A binder at this site on RP549, an uncharacterized protein from Rickettsia prowazekii, faces a mixed surface: helices that set greasy side chains among polar ones, next to loops rich in charge. Covering the greasy parts takes water away from their polar neighbors, which then need new partners.

The target sequence is: MKEKNILFFFSFLINYLDNLSKNFCFRDYISFELNLLAETGYKLDLTKCCVSHVTTDLTYVSPKSARALSYKVGKPYRDKLLILPKFLLAKDSEITLEEKKQALTLTNYFFNRYLFHNNRQVKAREEFIEYITNI

The starting binder is an antibody Fv: VH: EVQLVQSGAEVKKPGASVKVSCKASGYLLYFYNSHWVRQAPGQGLEWIGGIDLVRDETFYRRKFQGRVTMTADTSTSTVYMELSSLRSEDTAVYYCARSFFLQSYFDYWGQGTLVTVSS VL: DVQVTQSPSSLSASVGDRVTITCRSSESIIDEDLDDELSWYLHKPGKAPQLLIYEASNRFSGVPDRFSGSGSGTDFTLTISSLQPEDFATYYCQQGDSDPLTFGQGTKVEIK

Here is the predicted structure of the unmutated complex.
Amino acid sequence: MKEKNILFFFSFLINYLDNLSKNFCFRDYISFELNLLAETGYKLDLTKCCVSHVTTDLTYVSPKSARALSYKVGKPYRDKLLILPKFLLAKDSEITLEEKKQALTLTNYFFNRYLFHNNRQVKAREEFIEYITNI
Amino acid sequence: EVQLVQSGAEVKKPGASVKVSCKASGYLLYFYNSHWVRQAPGQGLEWIGGIDLVRDETFYRRKFQGRVTMTADTSTSTVYMELSSLRSEDTAVYYCARSFFLQSYFDYWGQGTLVTVSS
Amino acid sequence: DVQVTQSPSSLSASVGDRVTITCRSSESIIDEDLDDELSWYLHKPGKAPQLLIYEASNRFSGVPDRFSGSGSGTDFTLTISSLQPEDFATYYCQQGDSDPLTFGQGTKVEIK
């Protein structure tokens, strides 16, 4: 019940959430995607820099380890790293369009690389992303 | 199904410019880097450069810097490469290709566009 | 710039033969938190290149089991375990660790 059922389940849940949501919350949606990744074995560890172990100024996520990196550690390699959107580190912050794109890029990377083995995208998710970010 | 469809063959004189298009379908362009690779007659494959829509950056092989411009139109899901100041040695088949964001291998390619530069 | 060099430049083989093509990188392509960034492509005249192997050893979707990749660091190998008539092509390795992205010079495989 893994990769194939995940694709069906994800598509079903996105459509269901869209239909029922009277007050869509992007933070809740991203939390859902992160939890789905965690349940399938790809939990992101955003609590500290995986190299220096600092807990501040976390700016990047390693695409291989799914762990955060501080600005200082990650800057020399930024072209090979994902951006850690700031709203994931702060409660109740306003979420910019750029941060929404960063968050969806982050979750899309791990879905596509590790769960969608044939580089297949879930059509419903793609349409939803296009709608909410105009990309 | 993922598809990259390029514009048709072009014949140009030295000193002119050419703009090749590559229309992507079956995926969101935003999540993929788009690259251009060429093959001159009797030669191997040569990477020209690419565009990263997530970072809003272009990157070009040094020998093409100043002569090449790569752009994208996400509303039409089309990427473009413009090569200026054409020389006879720019005669080649030009391919667009995609790589997933932060990956550096080309999983899908366009059919190729022959650009012939002759006087 | 990281250069990749293929060997041999060409070969002739019969259907059913085991074919081995090597690719050597001028620098180690070991990256922090990344796999070896080496890929292999098949290219036939008049057609677009086709991805065979990515990240040194992973077979791309739809690629037959007879194709396999191995190696790490500077030395990489593409193996075709039992050559088929449709495998006549030029094969390229490509490093993706550092810009500019570079291809090997190609290996032409001819079927007798």
């Amino acid at each position: 019940m893994k990769e194939k059922n995940i694709l069906f389940f994800f598509s079903f849940l996105i459509n269901y959430l869209d239909n029922l949501s009277k007050n869509f919350c992007f933070r809740d949606y991203i939390s859902f995607e992160l939890n789905l990744l965690a349940e399938t074995g790809y939990k992101l560890d955003l609590t500290k820099c995986c190299v220096s172990h600092v807990t501040t100024d976390l700016t990047y996520v390693s695409p291989k380890s799914a762990r955060a990196l501080s600005y200082k550690v990650g800057k020399p390699y930024r072209d090979k790293l994902l951006i850690l959107p700031k709203f994931l580190l702060a409660k109740d912050s306003e979420i910019t369009l750029e941060e929404k794109k960063q968050a969806l890029t982050l979750t899309n990377y791990f879905f596509n690389r590790y769960l969608f083995h044939n580089n297949r995208q879930v059509k419903a998710r793609e349409e939803f992303i296009e709608y909410i970010t105009n990309i | 199904e993922v598809q990259l469809v390029q514009s048709g063959a072009e014949v140009k004189k030295p000193g002119a410019s050419v703009k090749v298009s590559c229309k992507a379908s079956g995926y969101l362009l935003y999540f993929y880097n788009s690259h251009w690779v060429r093959q001159a007659p009797g030669q191997g494959l040569e990477w020209i450069g690419g565009i990263d829509l997530v970072r809003d950056e272009t990157f070009y092989r040094r020998k093409f810097q100043g002569r090449v411009t790569m752009t994208a139109d996400t509303s039409t899901s089309t990427v473009y490469m413009e090569l200026s100041s054409l020389r006879s040695e720019d005669t080649a088949v030009y391919y667009c290709a995609r790589s997933f964001f932060l990956q550096s291998y080309f999983d899908y390619w366009g059919q190729g566009t022959l650009v012939t530069v002759s006087s | 710039d990281v250069q990749v060099t293929q060997s041999p430049s060409s070969l002739s083989a019969s259907v059913g033969d085991r074919v081995t093509i090597t690719c050597r990188s001028s620098e180690s392509i070991i990256d922090e938190d990344l796999d070896d960034e080496l890929s292999w492509y098949l290219h036939k005249p008049g057609k677009a290149p086709q991805l065979l192997i990515y990240e040194a050893s992973n077979r791309f979707s739809g690629v037959p089991d007879r194709f396999s990749g191995s190696g790490s660091g500077t030395d990489f190998t593409l193996t075709i375990s039992s050559l088929q008539p449709e495998d006549f092509a030029t094969y390229y390795c490509q490093q993706g660790d550092s810009d500019p992205l570079t291809f090997g010079q190609g290996t032409k495989v001819e079927i007798k």

All structures and binding outcomes here are computed, not measured. HC and LC mark the binder's heavy and light chains, and residues with neither mark belong to the target. Numbering runs sequentially along each chain and follows no antibody scheme.

Would ordering HC R55M/F100Y with LC S61Q/D97E give a better predicted binder than the starting design? No, a far worse one. In the starting design, HC R55 hydrogen-bonds to the backbone of target R78 and L81, HC F100 rests on Y109 and N112, and LC D97 pairs with K80. LC S61 only grazes N118. The candidate cannot be placed reliably on the target, so its contacts cannot show which swap is responsible.

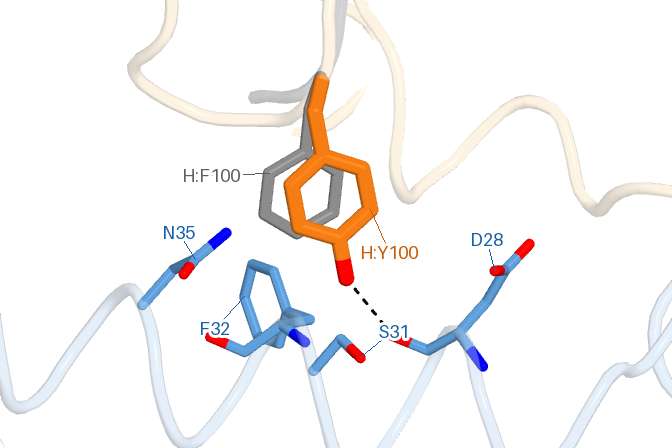
HC F100Y near target D28, S31, F32 and N35, with the old binder laid onto the new pose (old side chain gray, new orange, target residues blue). Only one of the repeated predictions is pictured each time, with dashes for its possible hydrogen bonds; some don't hold up in repeat predictions, and the text doesn't count them.

Is predicted binding stronger or weaker with LC D35S/F60Y? Stronger, and this becomes the best design so far. LC S35 gives up the aspartate's salt bridges to target K64 and R113, while LC Y60 settles against N118 and HC Y108 gains a hydrogen bond to N119. The bridges may barely repay the cost of stripping water from their charges, though neither swap can be credited alone.

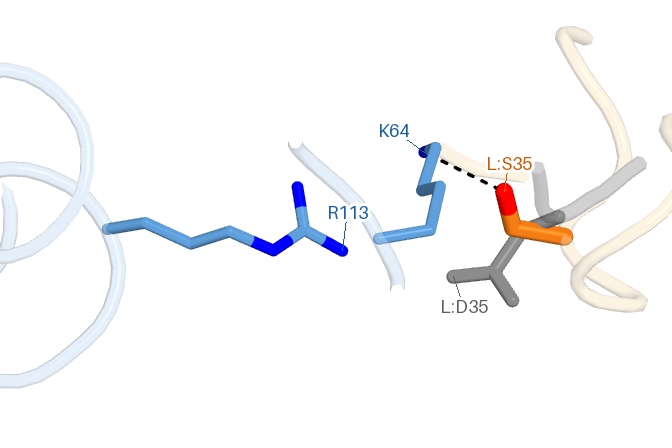
LC D35S beside target K64 and R113.

What would you expect HC Y108Q with LC D33Q/Y60N/D97E to do to binding, if anything? The prediction is a large weakening. The swaps remove two rings, HC Y108 on target N119 and LC Y60 on N118, and alter the acids beside K64 and K80. Lost ring packing is a plausible cause, but no dependable pose emerges to check it against.

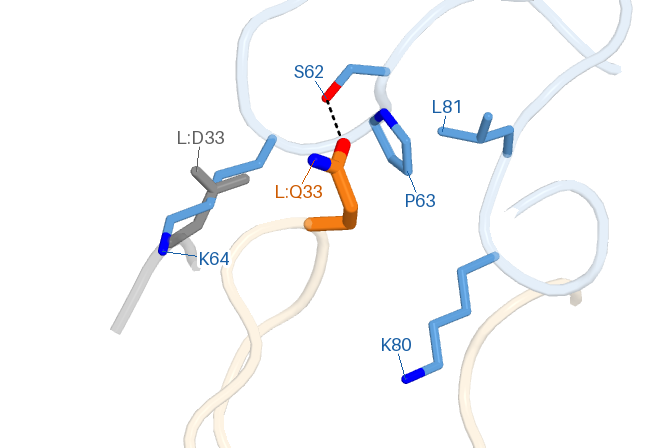
LC D33Q near target S62, K64 and K80, with the old binder laid onto the new pose.

Would LC D97E alone give a better predicted binder? No, an equivalent one, so it is not adopted here. Glutamate is one carbon longer than aspartate and keeps both the salt bridge and the backbone hydrogen bond to target K80. Elsewhere, new hydrogen bonds appear while LC E55 loses its bridge to R113, and these changes may roughly cancel.

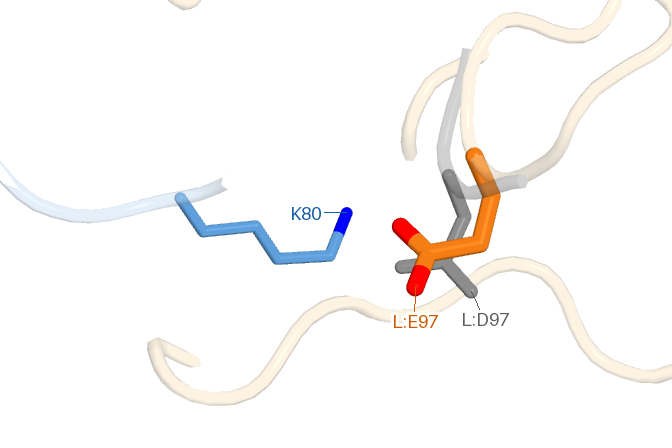
LC D97E beside target K80.

Pick the word for the modelled binding of HC R55D/F100I/L102F with LC Y60Q: stronger or weaker? Much weaker, with no trustworthy pose. HC R55D puts an acid where arginine lay against target D79, and HC L102F puts a ring where leucine fitted among P63, K80, L81 and L82. Repulsion and crowding are reasonable guesses, but the other two swaps also remove rings from Y109, N112 and N118.

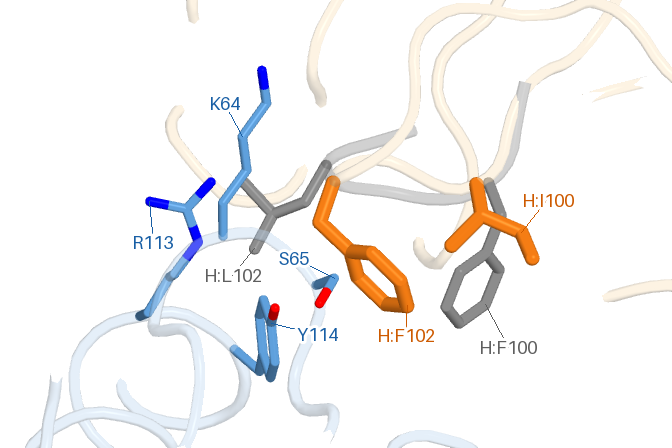
HC F100I/L102F near target K64, S65, R113 and Y114, with the old binder laid onto the new pose.

How would you expect HC Y27L/L28R/F31Y to affect binding? It is predicted to weaken it. HC R28 gains a salt bridge to target E130 but loses leucine's contact with I129. HC Y31 keeps T105 and N108 while letting go of L104, I129 and I135, and HC position 27 contributes little either way. The new polar bonds seem a poor trade for nonpolar packing on the helices.

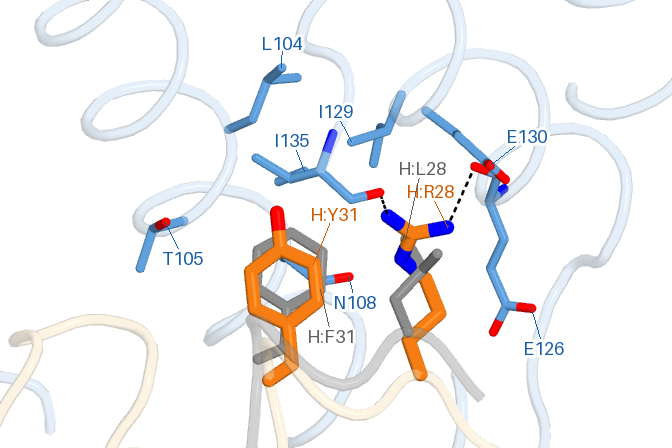
HC L28R/F31Y among target L104, T105, N108, I129, E130 and I135.

Would ordering HC F100L/F101Y with LC E32F/D33E improve predicted binding? Yes, and all four swaps enter the best design so far. LC E32 had no lasting contact, whereas LC F32 lies against target Y77 and L81. LC E33 reaches S62 with a hydrogen bond, HC L100 adds R113 to its contacts with Y109 and N112, and HC Y101 stays on L82 and T105. The newly covered nonpolar patch is an appealing explanation, though no swap is isolated.

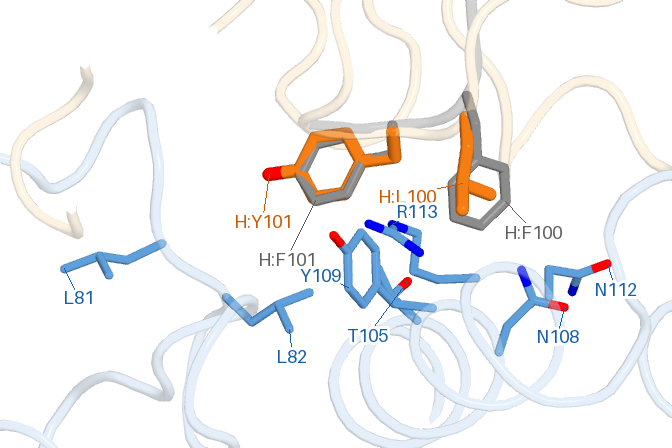
HC F100L/F101Y among target L82, T105, Y109, N112 and R113.

On this new background, is computed binding stronger or weaker with LC D97E? Slightly stronger, and the swap is kept. The glutamate holds target K80 through the same kinds of bond as aspartate, while HC R98 gains a hydrogen bond to N119. The local contacts do not explain the gain, and the earlier neutral result suggests that so small an effect depends on context.

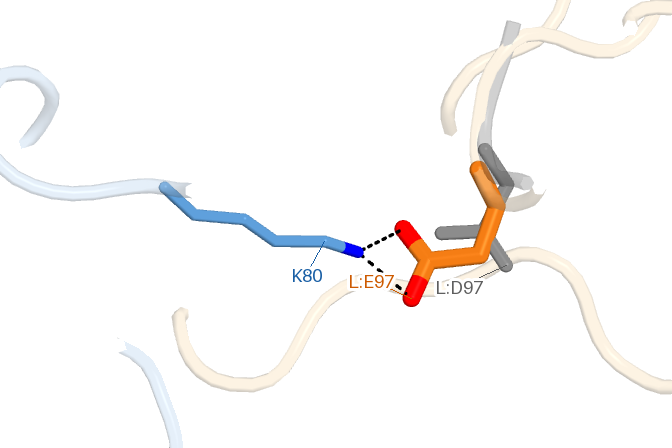
LC D97E next to target K80.

What, if anything, should HC G26R/F31Q do to predicted binding? Probably weaken it. HC Q31 hydrogen-bonds to target N108 and R125 but abandons the ring's packing on L104, T105, I129 and I135. HC R26 also brings a positive charge close to K123. Either the uncovered greasy surface or the repulsion could account for the loss.

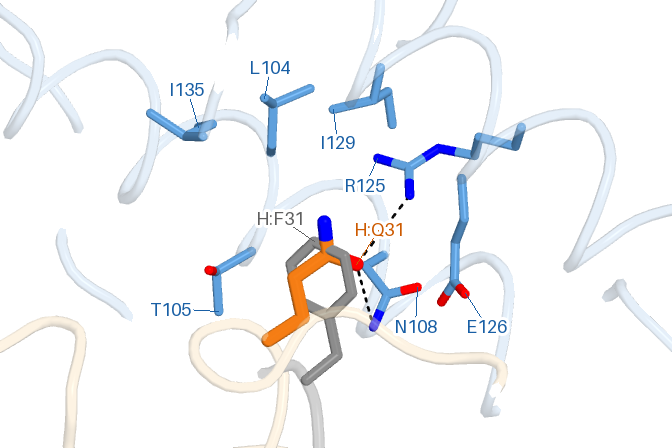
HC F31Q among target L104, T105, N108, R125, I129 and I135.

Would HC L28H/L102N be expected to beat the best design so far? No, it comes out equivalent and is set aside. HC H28 stays against target E126 and E130, exchanging I129 for I135. HC N102 loses leucine's contacts with P63 and L82 but hydrogen-bonds to the backbone of R78 and L81. Asparagine is close to leucine in size, and it may make up for lost packing by satisfying the loop's backbone.

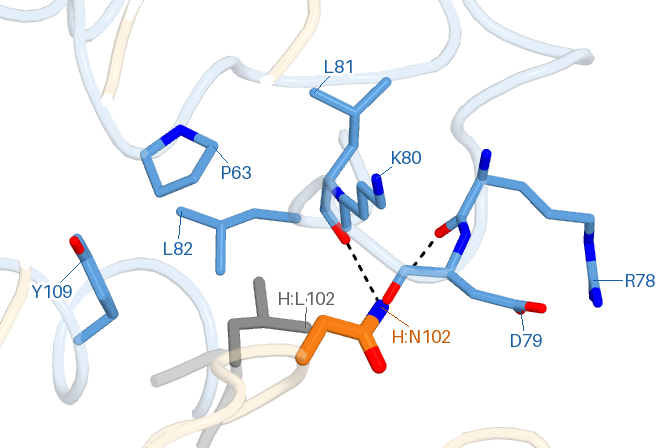
HC L102N among target P63, R78, D79, K80, L81 and L82.

Stronger or weaker: which describes the predicted binding of HC V54I? Neither, as it is about equal and valine stays. Both side chains rest on target T105, and the added carbon finds no new partner. Contacts gained elsewhere with Y109 and R113 bring no clear benefit.

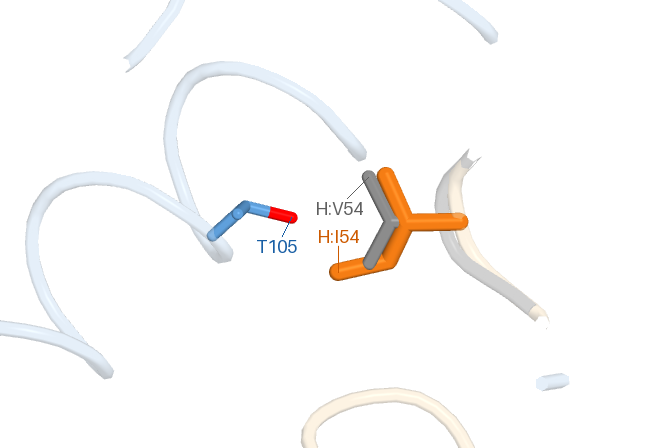
HC V54I beside target T105.

What effect would you expect from HC L102H? Predicted binding is far weaker. Histidine still touches target P63, K80 and L81 and adds a hydrogen bond to the K80 backbone, but it loses L82. Farther off, HC F31 slips from I129 and I135. Since asparagine is tolerated here in a two-swap candidate, the likelier trouble is the rigid ring's fit rather than polarity alone.

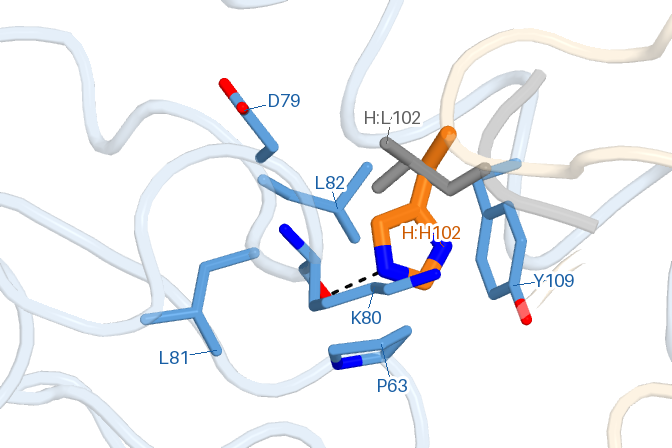
HC L102H among target P63, K80, L81 and L82.

Would ordering HC L28R/F31N/R98E with LC F32E give a better modelled binder? No, a far worse one, and the pose shifts. HC N31 keeps only target N108 of the ring's partners, and HC R28 trades its packing for a salt bridge to E130. HC E98 lets go of N119, and LC E32 leaves Y77, K80 and L81. Removing nonpolar anchors from both chains probably costs more than the new bridge returns.

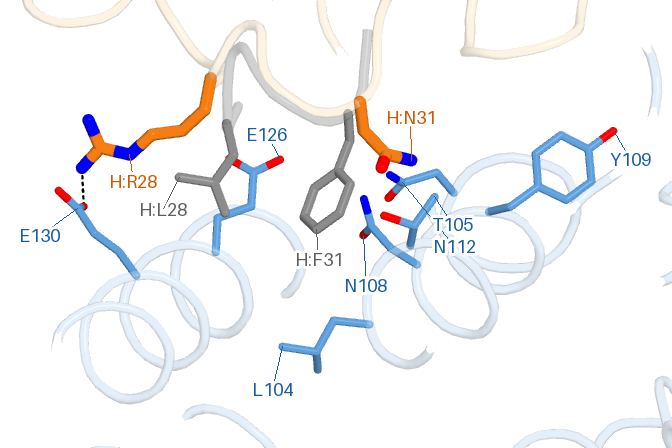
HC L28R/F31N among target L104, T105, N108, E126 and E130.

Is HC R55Y with LC E33N predicted to bind more strongly or more weakly? More weakly. HC Y55 leans on target R78 and I83 but lacks arginine's hydrogen bonds to the R78 and D79 backbone. LC N33 exchanges the bond to S62 for a backbone bond with K64. Arginine's flexible reach and multiple donors may suit this loop better than a ring, although the two swaps cannot be separated.

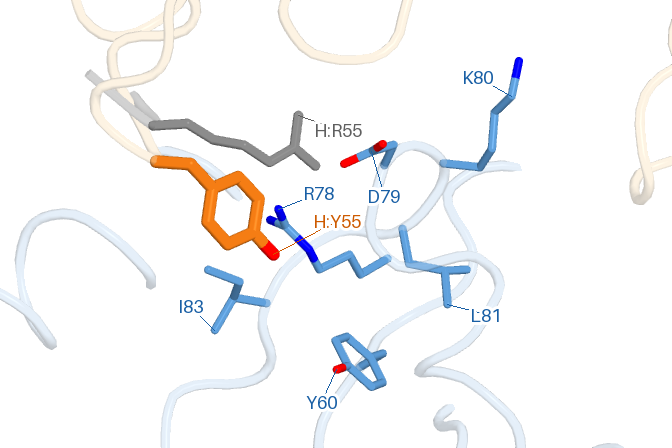
HC R55Y among target R78, D79, L81 and I83.

What would you expect HC Q103M to do to binding strength? Probably nothing, according to the prediction, and glutamine stays. HC Q103 only brushes target Y109 and R113, while methionine makes fuller contact with Y109. Hydrogen bonds from HC Y32 and HC R55 change partners too, with no apparent net gain.

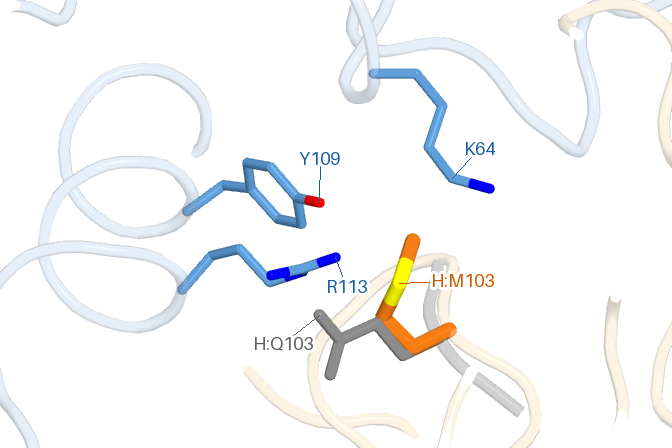
HC Q103M near target K64, Y109 and R113.

Would HC L28N/F31Y with LC E33L/Y60F make a better predicted binder? No, a worse one. HC N28 withdraws from target E126, I129 and E130, and HC Y31 again misses L104, I129 and I135. LC F60 lacks the hydroxyl and loses the bond to N119, while LC L33 trades S62 for packing on P63. The thinner cover over the helices is a likely cost, and it could mask a useful swap.

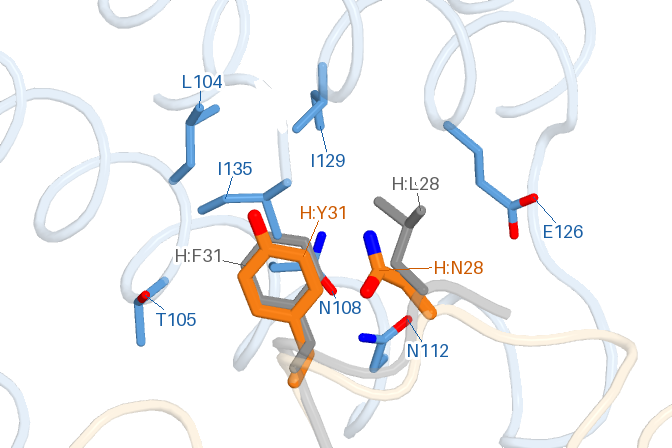
HC L28N/F31Y among target L104, T105, N108, E126, I129 and I135.

Choose the word for the computed binding of HC F31Y/Q103P/Y105W with LC S35T: stronger or weaker? Weaker. This time HC Y31 keeps the greasy contacts and loses target N108. HC P103 and HC W105 add packing on Y109 and R113, while LC T35 touches K64 without serine's hydrogen bond. Bonds to the R78 backbone and N119 also disappear. The contacts point to no single cause, though every candidate carrying HC F31Y has fared worse.

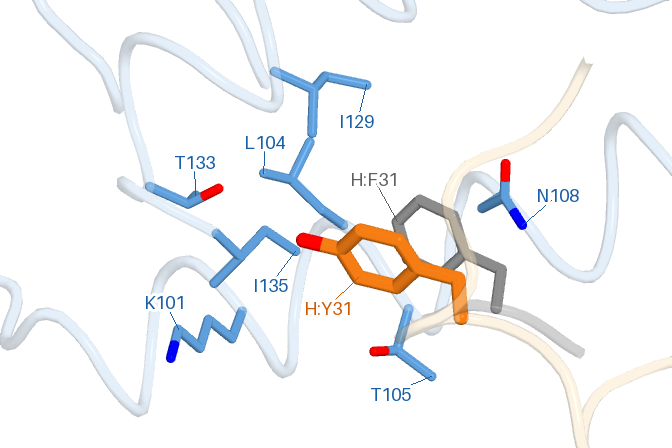
HC F31Y among target L104, T105, N108, I129 and I135.

How should HC L100Y/Q103Y with LC E97W change predicted binding, if at all? It probably weakens it greatly. HC Y100 keeps only target N112, while HC Y103 takes over Y109 and R113. LC W97 retains the backbone bond to K80 but cannot form the salt bridge. The lost charge pair, crowding by three large rings, or both may be responsible.

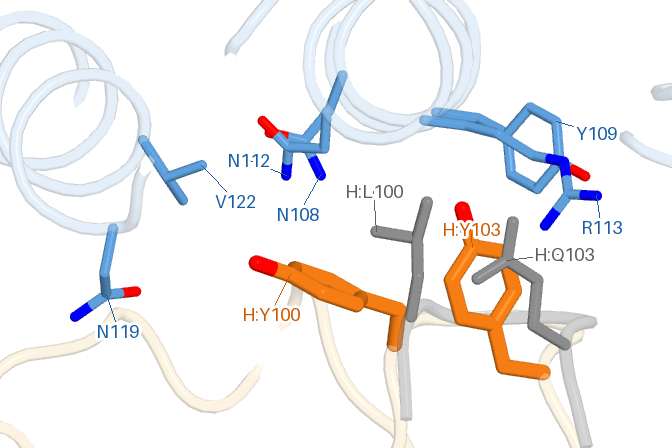
HC L100Y/Q103Y among target N108, Y109, N112 and R113.

Would ordering HC Y32F with LC E33L/S35T give a better predicted binder? Yes, and all three swaps are kept. HC F32 rests against target N112 where tyrosine made a hydrogen bond. LC L33 gives up S62 to lie along P63 and K64, adding a backbone bond to K64, and LC T35 preserves the hydrogen bond to that lysine. Proline's ring and lysine's carbon chain plausibly suit leucine, but the gain belongs to the trio, and both LC swaps also appear in weaker candidates.

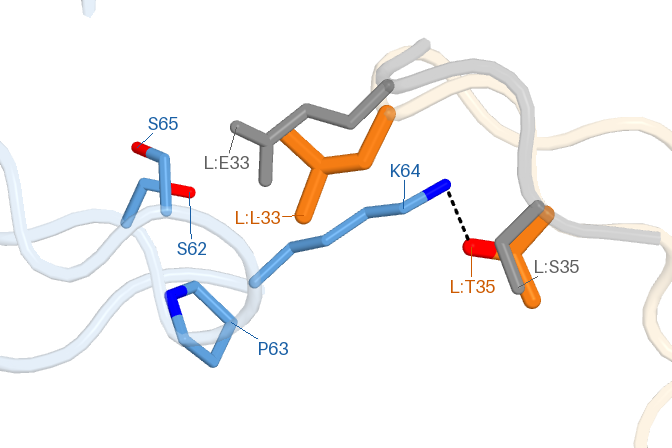
LC E33L/S35T beside target S62, P63, K64 and S65.

This candidate is the best overall, with a confidently modelled interface and far better predicted binding than the start. Relative to the start, it carries HC Y32F/F100L/F101Y and LC E32F/D33L/D35T/F60Y/D97E.

Its sequence is: VH: EVQLVQSGAEVKKPGASVKVSCKASGYLLYFFNSHWVRQAPGQGLEWIGGIDLVRDETFYRRKFQGRVTMTADTSTSTVYMELSSLRSEDTAVYYCARSLYLQSYFDYWGQGTLVTVSS VL: DVQVTQSPSSLSASVGDRVTITCRSSESIIDFLLTDELSWYLHKPGKAPQLLIYEASNRYSGVPDRFSGSGSGTDFTLTISSLQPEDFATYYCQQGESDPLTFGQGTKVEIK

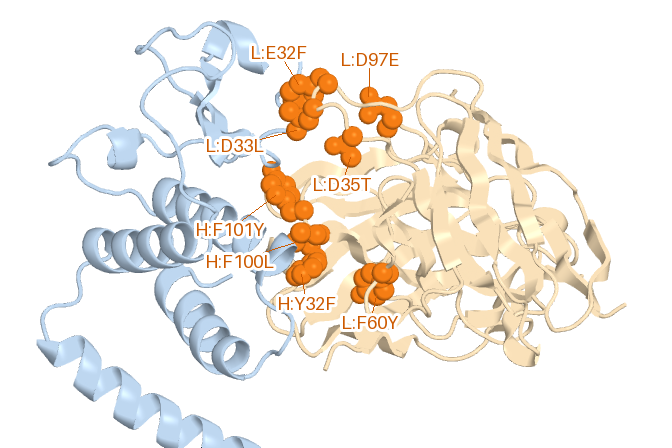
The whole final complex, with the target pale blue, the binder pale orange and the side chains that differ from the start as orange spheres.

On the target's helices, the predictions favor well-fitted nonpolar cover. That means phenylalanine at HC 31 against L104, I129 and I135, supported by HC L28 and HC Y30, with HC L100 and HC F32 around N112 and HC Y101 spanning L82 and T105. On the loops they favor a compact side chain at HC 102, such as leucine, and designs with a less acidic first LC binding loop: a ring at LC 32 for Y77 and L81, leucine at LC 33 for P63, and a small hydroxyl side chain at LC 35 for K64. Charges remain where they have definite partners, with HC R55 on the R78 and D79 backbone, LC E55 on R113 and LC E97 on K80.

The clearest thing to avoid is histidine at HC 102. The predictions also disfavor polar replacements for HC F31, even tyrosine, as well as replacing HC R55, putting tyrosine at HC 100 or removing the acid at LC 97, though those warnings all come from combined swaps. Overall, they favor keeping the greasy patches covered over trading that cover for extra hydrogen bonds or salt bridges.